# Side-chain swaps in an antibody Fv directed at TDRD12

The target sequence comes from the putative ATP-dependent RNA helicase TDRD12 of Bombyx mori: LSKPKICWSQNKNTVKLKILIAGIEDYKLKIEDRAVAFSANHCDVEYGFKLELYGVVDVNKSRHSNKGQYVLVTMTKLMCRNWLALT

The starting antibody Fv has the following variable domains: VH: QVQLVQSGAEVKKPGASVKVSCKAFGYTFTGHMMHWVRQAPGQGLEWVGMINPNEGFTKYAQKFQGRVTMTRDTSISTAYMELSRLRSDDTAVYYCARWDEKFDFGAFDVWGQGTMVTVSS VL: DIQMTQSPSSVSASVGDRVTIACRASQDSSSYLNWYQQRPGKAPQLLIYASSSLQSGVPSRFSGSGSGTDFTLTINSLQPEDFATYYCQQIDWLPYTFGGGTKLEIK

Co-folded model of the target and the binder:
């Protein structure tokens, strides 16, 4: 199971995660209070990961979208403060 | 100065192909996605597709899938769009546009001057 | 695909007027919305990105607002050089789609 490259950024209210897989057609993404899980089958390679997040996110105010070059995950923090790390 | 310079106008018959070039100046060509957008006479803007010039990855709008090929030559900082099996409704100005990305936002901050492609019998 | 609907399709106004152009997305696009100006015979030029951020070199009489599905471009104190067609563009999901355009004519 291949793990795609990821990068991320934040402000006090949000964490943005970029999952760097270009051209995927379908993927599965699950956002939980303290975790995010990704899976996709792309070009006969199975990709996936599960990250245990540093802080707690508000699942109902979180979203994701396919930007073509990557999948963007935007997670709203439950507490408005900077995280020391993604996980 | 950042600039995109496109090849000149083309007149083609139905069924032919056209290849439009877009040469980049004043920035690191491989550092920005290149998009192609067309505009039929008197009509609005229509996204055709994009290429990552670093890796060559492409994505095309569904209506052009199978008829368009986007390529690049990084040694001369030039992107190409080739459209095959031309029809009269492919008559349009074709623009290349640089994608300026700010983490999760982006926009076409620099456009080529456009290349008129006329398809007529 | 996300459909973008602009209104009005055309508008006539006088120098000094305030003009507002609307753009509606078929689904929530957060703030992933750009505005472009296209003068006759020219390539489009970026005005606004991220719904409300002014591109460098763009006069402050231009402003953008909105989030979700409803977005506006406002031109305060219209100038003769603002004669153009204006396009919104969503960049939330590929394919990135444009509105149909709003042609602004100066009386």
């Amino acid at each position: 199971l291949s793990k795609p490259k990821i990068c991320w950024s934040q402000n006090k209210n949000t964490v943005k995660l970029k999952i760097l897989i270009a051209g995927i057609e379908d993927y599965k993404l699950k956002i939980e209070d303290r975790a995010v899980a990704f899976s996709a089958n792309h070009c006969d390679v199975e990709y996936g990961f599960k990250l245990e997040l540093y802080g707690v996110v508000d699942v109902n105010k979180s979203r994701h979208s396919n930007k073509g070059q990557y999948v963007l995950v935007t997670m709203t923090k439950l507490m408005c403060r900077n995280w020391l790390a993604l996980t | 100065q950042v600039q995109l310079v496109q090849s000149g106008a083309e007149v083609k018959k139905p069924g032919a192909s056209v290849k439009v070039s877009c040469k980049a100046f004043g920035y690191t060509f491989t550092g920005h996605m290149m998009h192609w957008v067309r505009q039929a006479p008197g009509q609005g803007l229509e996204w055709v597709g994009m290429i990552n010039p670093n890796e060559g990855f492409t994505k095309y709008a569904q209506k052009f899938q199978g008829r368009v090929t986007m390529t690049r030559d990084t040694s001369i900082s030039t992107a190409y769009m080739e459209l095959s099996r031309l029809r009269s409704d492919d008559t349009a100005v074709y623009y290349c546009a640089r994608w300026d990305e700010k983490f999760d936002f982006g926009a076409f901050d620099v456009w080529g001057q456009g290349t008129m492609v006329t398809v007529s019998s | 695909d996300i459909q973008m609907t602009q209104s009005p399709s055309s508008v006539s106004a006088s120098v000094g007027d305030r003009v507002t152009i609307a753009c509606r997305a078929s689904q929530d696009s957060s703030s992933y919305l750009n505005w472009y100006q296209q003068r006759p015979g020219k390539a489009p030029q970026l005005l606004i990105y991220a719904s409300s951020s002014l591109q460098s070199g763009v006069p402050s009489r231009f402003s953008g607002s909105g989030s979700g599905t409803d977005f506006t471009l406002t031109i305060n104190s219209l100038q003769p050089e603002d004669f153009a067609t204006y396009y919104c563009q969503q960049i939330d999901w590929l394919p990135y789609t444009f509105g149909g355009g709003t042609k602004l004519e100066i009386k």

Binder residues are labelled HC (heavy chain) or LC (light chain), and unlabelled residues belong to the target. Numbering runs sequentially along each chain and follows no antibody scheme.

The site spans several strands and their adjoining loops and is rich in basic residues. In the starting model, CDR-H3 lies against Trp8, Ser9, Lys16, Lys18, Tyr70 and Leu72, while CDR-L3 follows the stretch from Arg63 to Gly68. CDR-H1 and CDR-H2 together meet Ala22, Gly23, Gly68 and Gln69. All structures and binding outcomes here come from computed predictions of the interface, and none is measured.

## HC Met50 to Trp with LC Ser29 to Ile

Engineered into the starting design, HC Met50 to Trp and LC Ser29 to Ile greatly tighten predicted binding. In CDR-H2, the methionine rests against Gly68, whereas the broader tryptophan grazes Ala22, Gly23, Gly68 and Gln69. In CDR-L1, the isoleucine just reaches Arg63, where the serine has no lasting contact.

Elsewhere, HC Glu101 trades its salt bridge with Lys18 for packing and a hydrogen bond with Tyr70, and LC Tyr32 settles against Lys67. HC Phe57 leaves Gly23, and LC Asp92 loses a backbone hydrogen bond to Lys67. The larger side chains may reseat the interface, but neither can be credited alone. This variant becomes the running best.

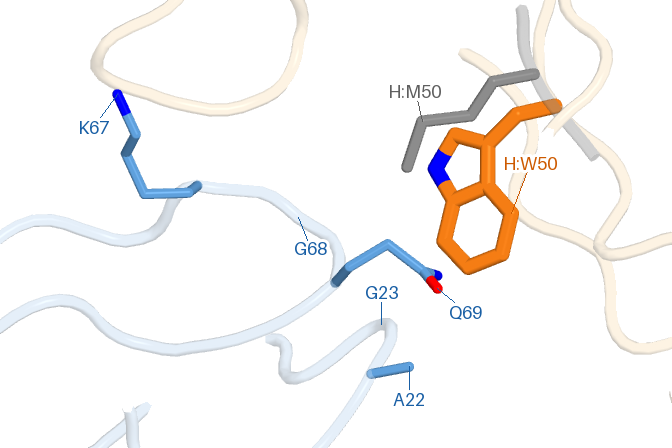
HC Met50 to Trp is shown near Ala22, Gly23, Gly68 and Gln69, with the old side chain gray, the new one orange and target residues blue. Only one of the repeated predictions is pictured each time, with dashes for its possible hydrogen bonds; a bond that most other predictions lack is treated as absent in the text.

## LC Ile29 to Ser with LC Tyr32 to Asp

Together, LC Ile29 to Ser and LC Tyr32 to Asp sharply reduce predicted affinity. In the running best, the isoleucine brushes Arg63 and the tyrosine lies against Lys67 and Leu72. The variant cannot be placed reliably on the target. Loss of the ring's packing is a plausible cause, although the two CDR-L1 swaps are confounded. Neither is kept.

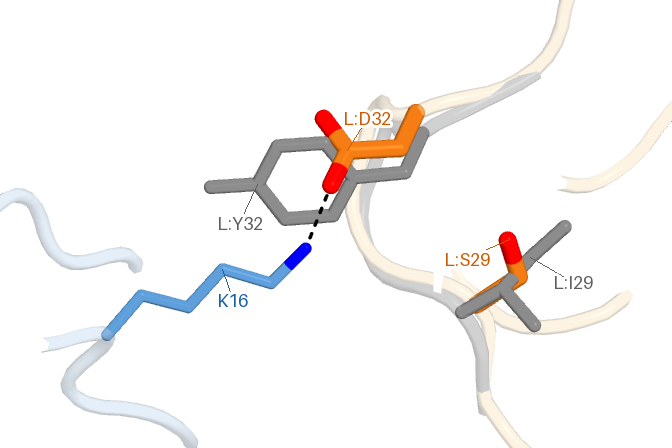
LC Ile29 to Ser and LC Tyr32 to Asp are shown with Lys16, the old binder overlaid on the new pose.

## LC Asp92 to Leu

The LC Asp92 to Leu variant is predicted to be a far worse binder than the running best. This CDR-L3 aspartate forms a salt bridge with Arg63 and hydrogen bonds with Ser65, including one through the backbone. With leucine, no dependable pose emerges, probably because a hydrocarbon side chain supplies neither charge nor a hydrogen-bond acceptor. Aspartate stays.

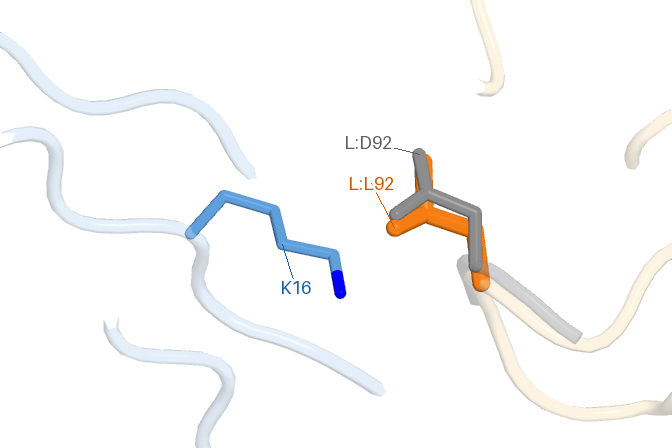
LC Asp92 to Leu is shown with Lys16, the old binder superimposed on the new pose.

## LC Tyr32 to Lys

Against the running best, LC Tyr32 to Lys is expected to lose heavily on binding. The ring that meets Lys67 and Leu72 is removed, and the binder's placement becomes uncertain. Charge repulsion may contribute, but the variant carrying aspartate here also fares badly, so lost aromatic packing is the simpler inference. Tyrosine is retained.

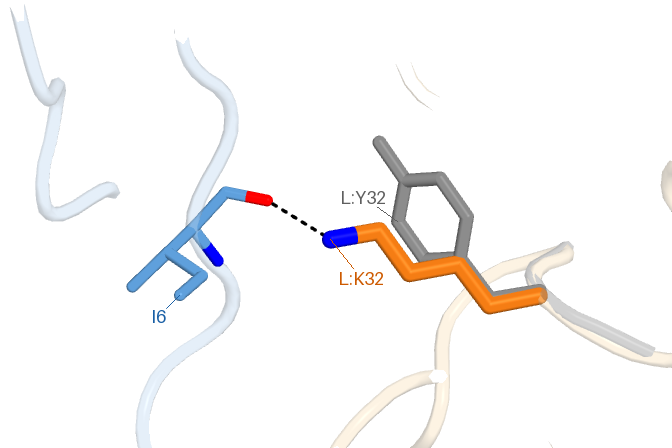
LC Tyr32 to Lys is shown with Ile6, the old binder laid over the new pose.

## HC Phe103 to Leu

For HC Phe103 to Leu, computed affinity shows a steep decline from the running best. This CDR-H3 phenylalanine contacts Trp8, Ser9, Lys16 and Lys18 and makes backbone hydrogen bonds to Lys18 and Tyr70. The variant yields no trustworthy complex, which suggests that the smaller, nonaromatic leucine cannot cover this patch. The swap is dropped.

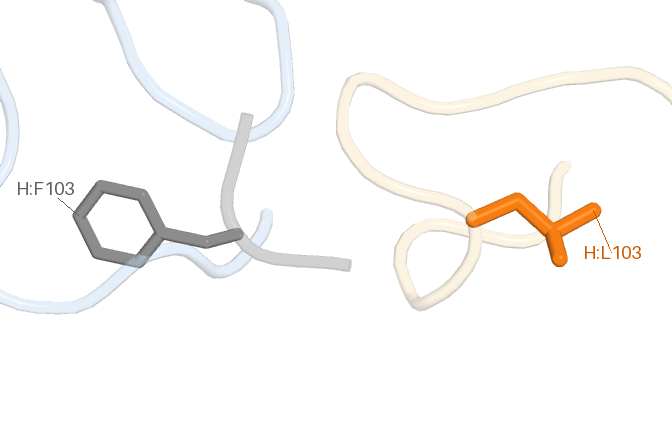
HC Phe103 to Leu is shown with the old binder overlaid on the new pose and no target residue near enough to draw.

## LC Asp28 to Trp

Introduced into the running best, LC Asp28 to Trp loosens modelled binding. A backbone hydrogen bond from this CDR-L1 position to Arg63 gives way to packing against the same arginine, while HC Trp50 and HC Phe57 gain contact with Gly23. A small acidic residue seems to suit the surroundings of Arg63 better than a bulky ring, and aspartate remains.

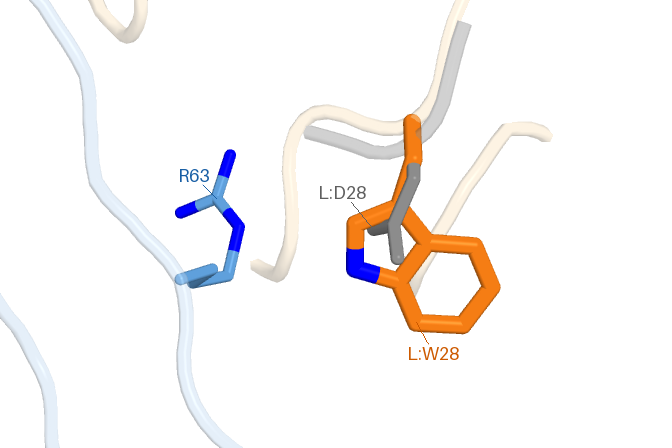
LC Asp28 to Trp is shown beside Arg63.

## HC Phe103 to Trp

The HC Phe103 to Trp swap enhances predicted affinity. Tryptophan keeps the packing partners and backbone hydrogen bonds of phenylalanine. Nearby, HC Glu101 leaves Tyr70 to hydrogen-bond with Gln69, and HC Asp104 loses its packing against Lys16. Taken with the leucine result, this suggests that a broader aromatic face covers the same patch more fully. The variant becomes the running best.

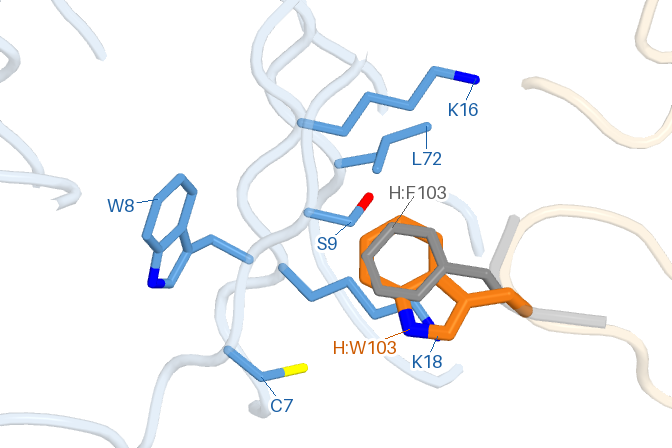
HC Phe103 to Trp is shown among Cys7, Trp8, Ser9, Lys16, Lys18 and Leu72.

## HC Phe57 to Ile

HC Phe57 to Ile is expected roughly to tie with the running best on binding. Neither side chain holds a persistent target contact from this CDR-H2 position, which probably explains the tolerance. HC Trp50 gains packing against Ala22 without evident benefit, and the running best keeps phenylalanine.

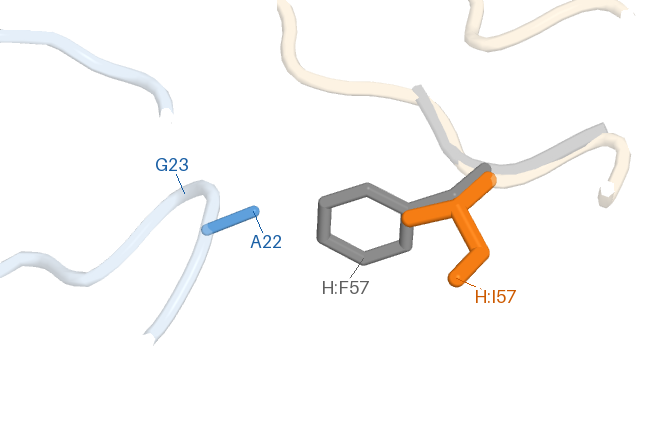
HC Phe57 to Ile is shown with Ala22 and Gly23.

## LC Ile91 to Met

With LC Ile91 to Met, predicted affinity falls far below that of the running best. Both residues make a backbone hydrogen bond from CDR-L3 to Lys67. HC Glu101 loses its bond to Gln69 and HC Trp103 its contact with Trp8, while HC Trp50, HC Phe57 and HC Lys59 gain packing against Ala22, Cys43 and Glu25, respectively. These mixed changes do not readily explain so large a decline. Methionine is not carried forward.

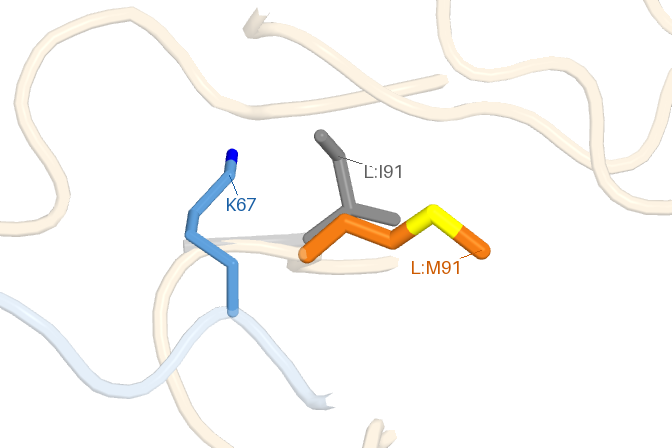
LC Ile91 to Met is shown beside Lys67.

## LC Ile91 to Glu

Built into the running best, LC Ile91 to Glu tightens predicted binding. Glutamate preserves the backbone hydrogen bond to Lys67 and adds a salt bridge with it, which neither isoleucine nor methionine can form. HC Trp50 also gains contact with Ala22, and HC Glu101 regains its hydrogen bond to Tyr70. The new charge pair is the likeliest source of the gain, and the swap is kept.

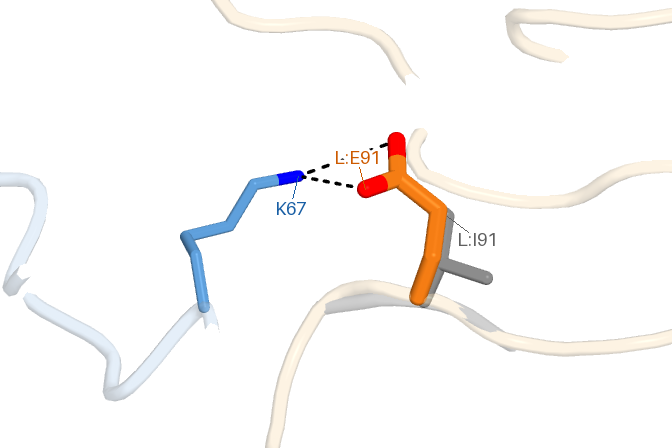
LC Ile91 to Glu is shown beside Lys67.

## HC Met33 to Tyr

The HC Met33 to Tyr swap slightly enhances computed affinity. Both side chains rest against Gln69 from CDR-H1, and HC Glu101 loses its hydrogen bond to that glutamine. A flat ring may fit the amide a little better, although the contacts show no clear cause. Tyrosine joins the running best.

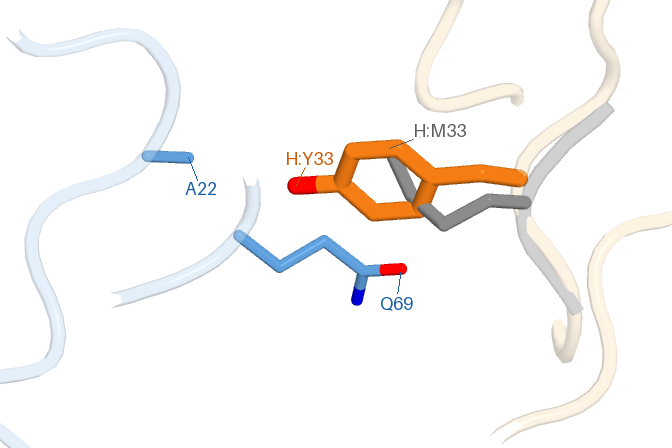
HC Met33 to Tyr is shown with Ala22 and Gln69.

## LC Glu91 to Thr

The LC Glu91 to Thr variant is modelled as a worse binder than the running best. The short, neutral threonine retains the backbone hydrogen bond to Lys67 but forfeits the salt bridge. HC Phe105 gains a backbone hydrogen bond to Lys67, while HC Glu101 parts from Tyr70 and HC Trp103 from Trp8. The result supports a role for the negative charge, and glutamate stays.

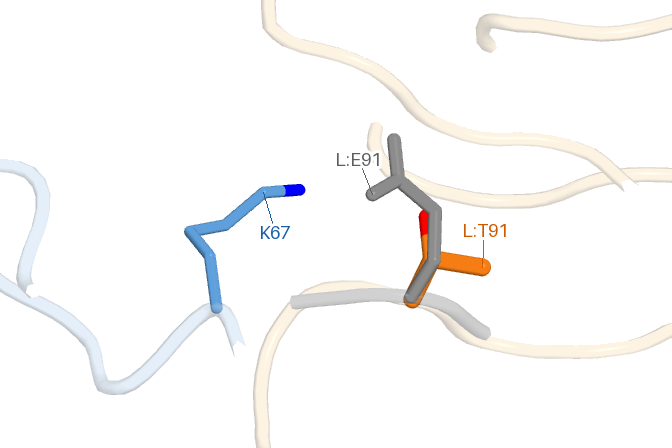
LC Glu91 to Thr is shown beside Lys67.

## HC Asp104 to Tyr

Against the running best, HC Asp104 to Tyr is predicted to lose on binding. Both CDR-H3 residues touch Leu72 and make a backbone hydrogen bond to Lys67. Tyrosine exchanges the salt bridge with Lys16 for a hydrogen bond to Ser9 and packing against Lys16 and Lys18. HC Phe57 gains contact with Gly23, but HC Trp103 loses Trp8, Ser9 and Lys16. The new ring thus appears both to cost a charge pair and to compete with its neighbour, and it is not adopted.

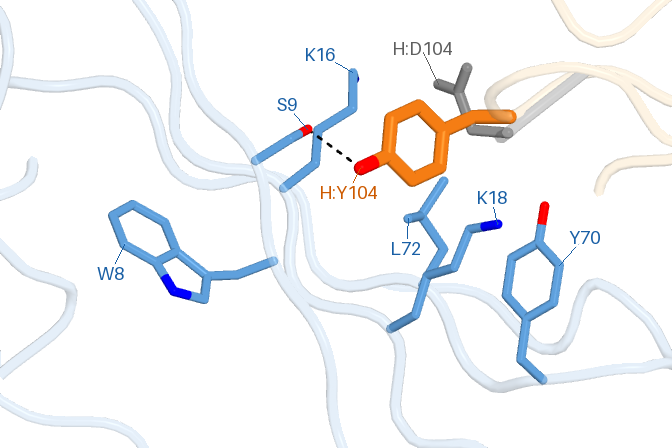
HC Asp104 to Tyr is shown among Trp8, Ser9, Lys16, Lys18, Tyr70 and Leu72.

## HC Glu101 to Val with HC Asp104 to Trp

For HC Glu101 to Val combined with HC Asp104 to Trp, predicted affinity shows a large decline from the running best. The swaps remove the acidic side chains that engage Tyr70 and Lys16, and no reliable pose is found. Lost polar contacts and crowding of HC Trp103 are both plausible, but the two effects cannot be separated. The running best is unchanged.

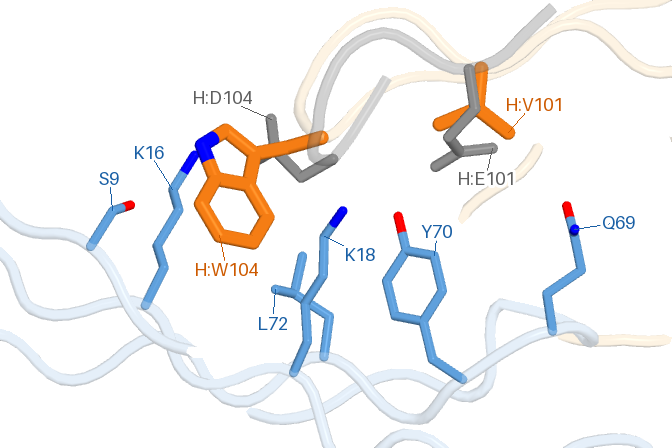
HC Glu101 to Val and HC Asp104 to Trp are shown with Ser9, Lys16, Lys18, Gln69, Tyr70 and Leu72.

## The resulting design and its interface

The best design overall combines HC Met33 to Tyr, HC Met50 to Trp, HC Phe103 to Trp, LC Ser29 to Ile and LC Ile91 to Glu. Its interface is modelled with confidence, and it is predicted to bind far better than the start.

Its sequence is: VH: QVQLVQSGAEVKKPGASVKVSCKAFGYTFTGHYMHWVRQAPGQGLEWVGWINPNEGFTKYAQKFQGRVTMTRDTSISTAYMELSRLRSDDTAVYYCARWDEKWDFGAFDVWGQGTMVTVSS VL: DIQMTQSPSSVSASVGDRVTIACRASQDISSYLNWYQQRPGKAPQLLIYASSSLQSGVPSRFSGSGSGTDFTLTINSLQPEDFATYYCQQEDWLPYTFGGGTKLEIK

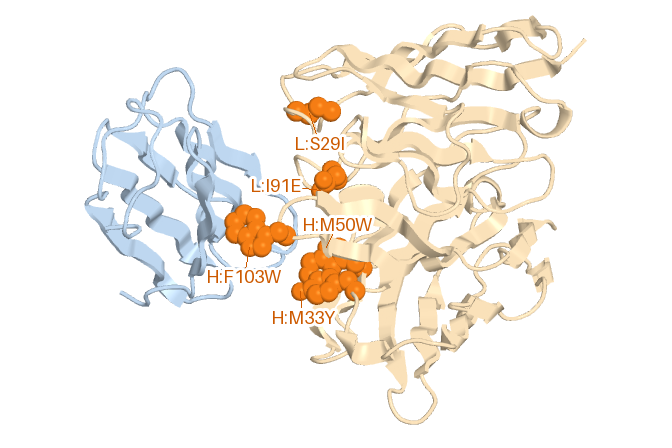
The final complex is shown with the target pale blue, the binder pale orange and side chains that differ from the start as orange spheres.

The predictions favor acidic side chains opposite the target's basic ones: LC Glu91 at Lys67, LC Asp92 at Arg63 and HC Asp104 at Lys16. They also favor aromatic rings at HC Trp103, across Trp8, Ser9, Lys16 and Lys18, and at LC Tyr32, against Lys67 and Leu72. HC Tyr33 adds a little at Gln69. HC Trp50 and LC Ile29 are supported only as a pair, and HC Glu101, which meets Tyr70, is never varied alone. HC position 57 accepts phenylalanine or isoleucine.

The same predictions argue against neutralizing the salt-bridging acids, replacing LC Tyr32 with a charged residue, shrinking HC position 103 to leucine or placing methionine at LC position 91. They also disfavor bulky rings at LC position 28 and HC position 104, where the added packing comes at the expense of an existing polar contact.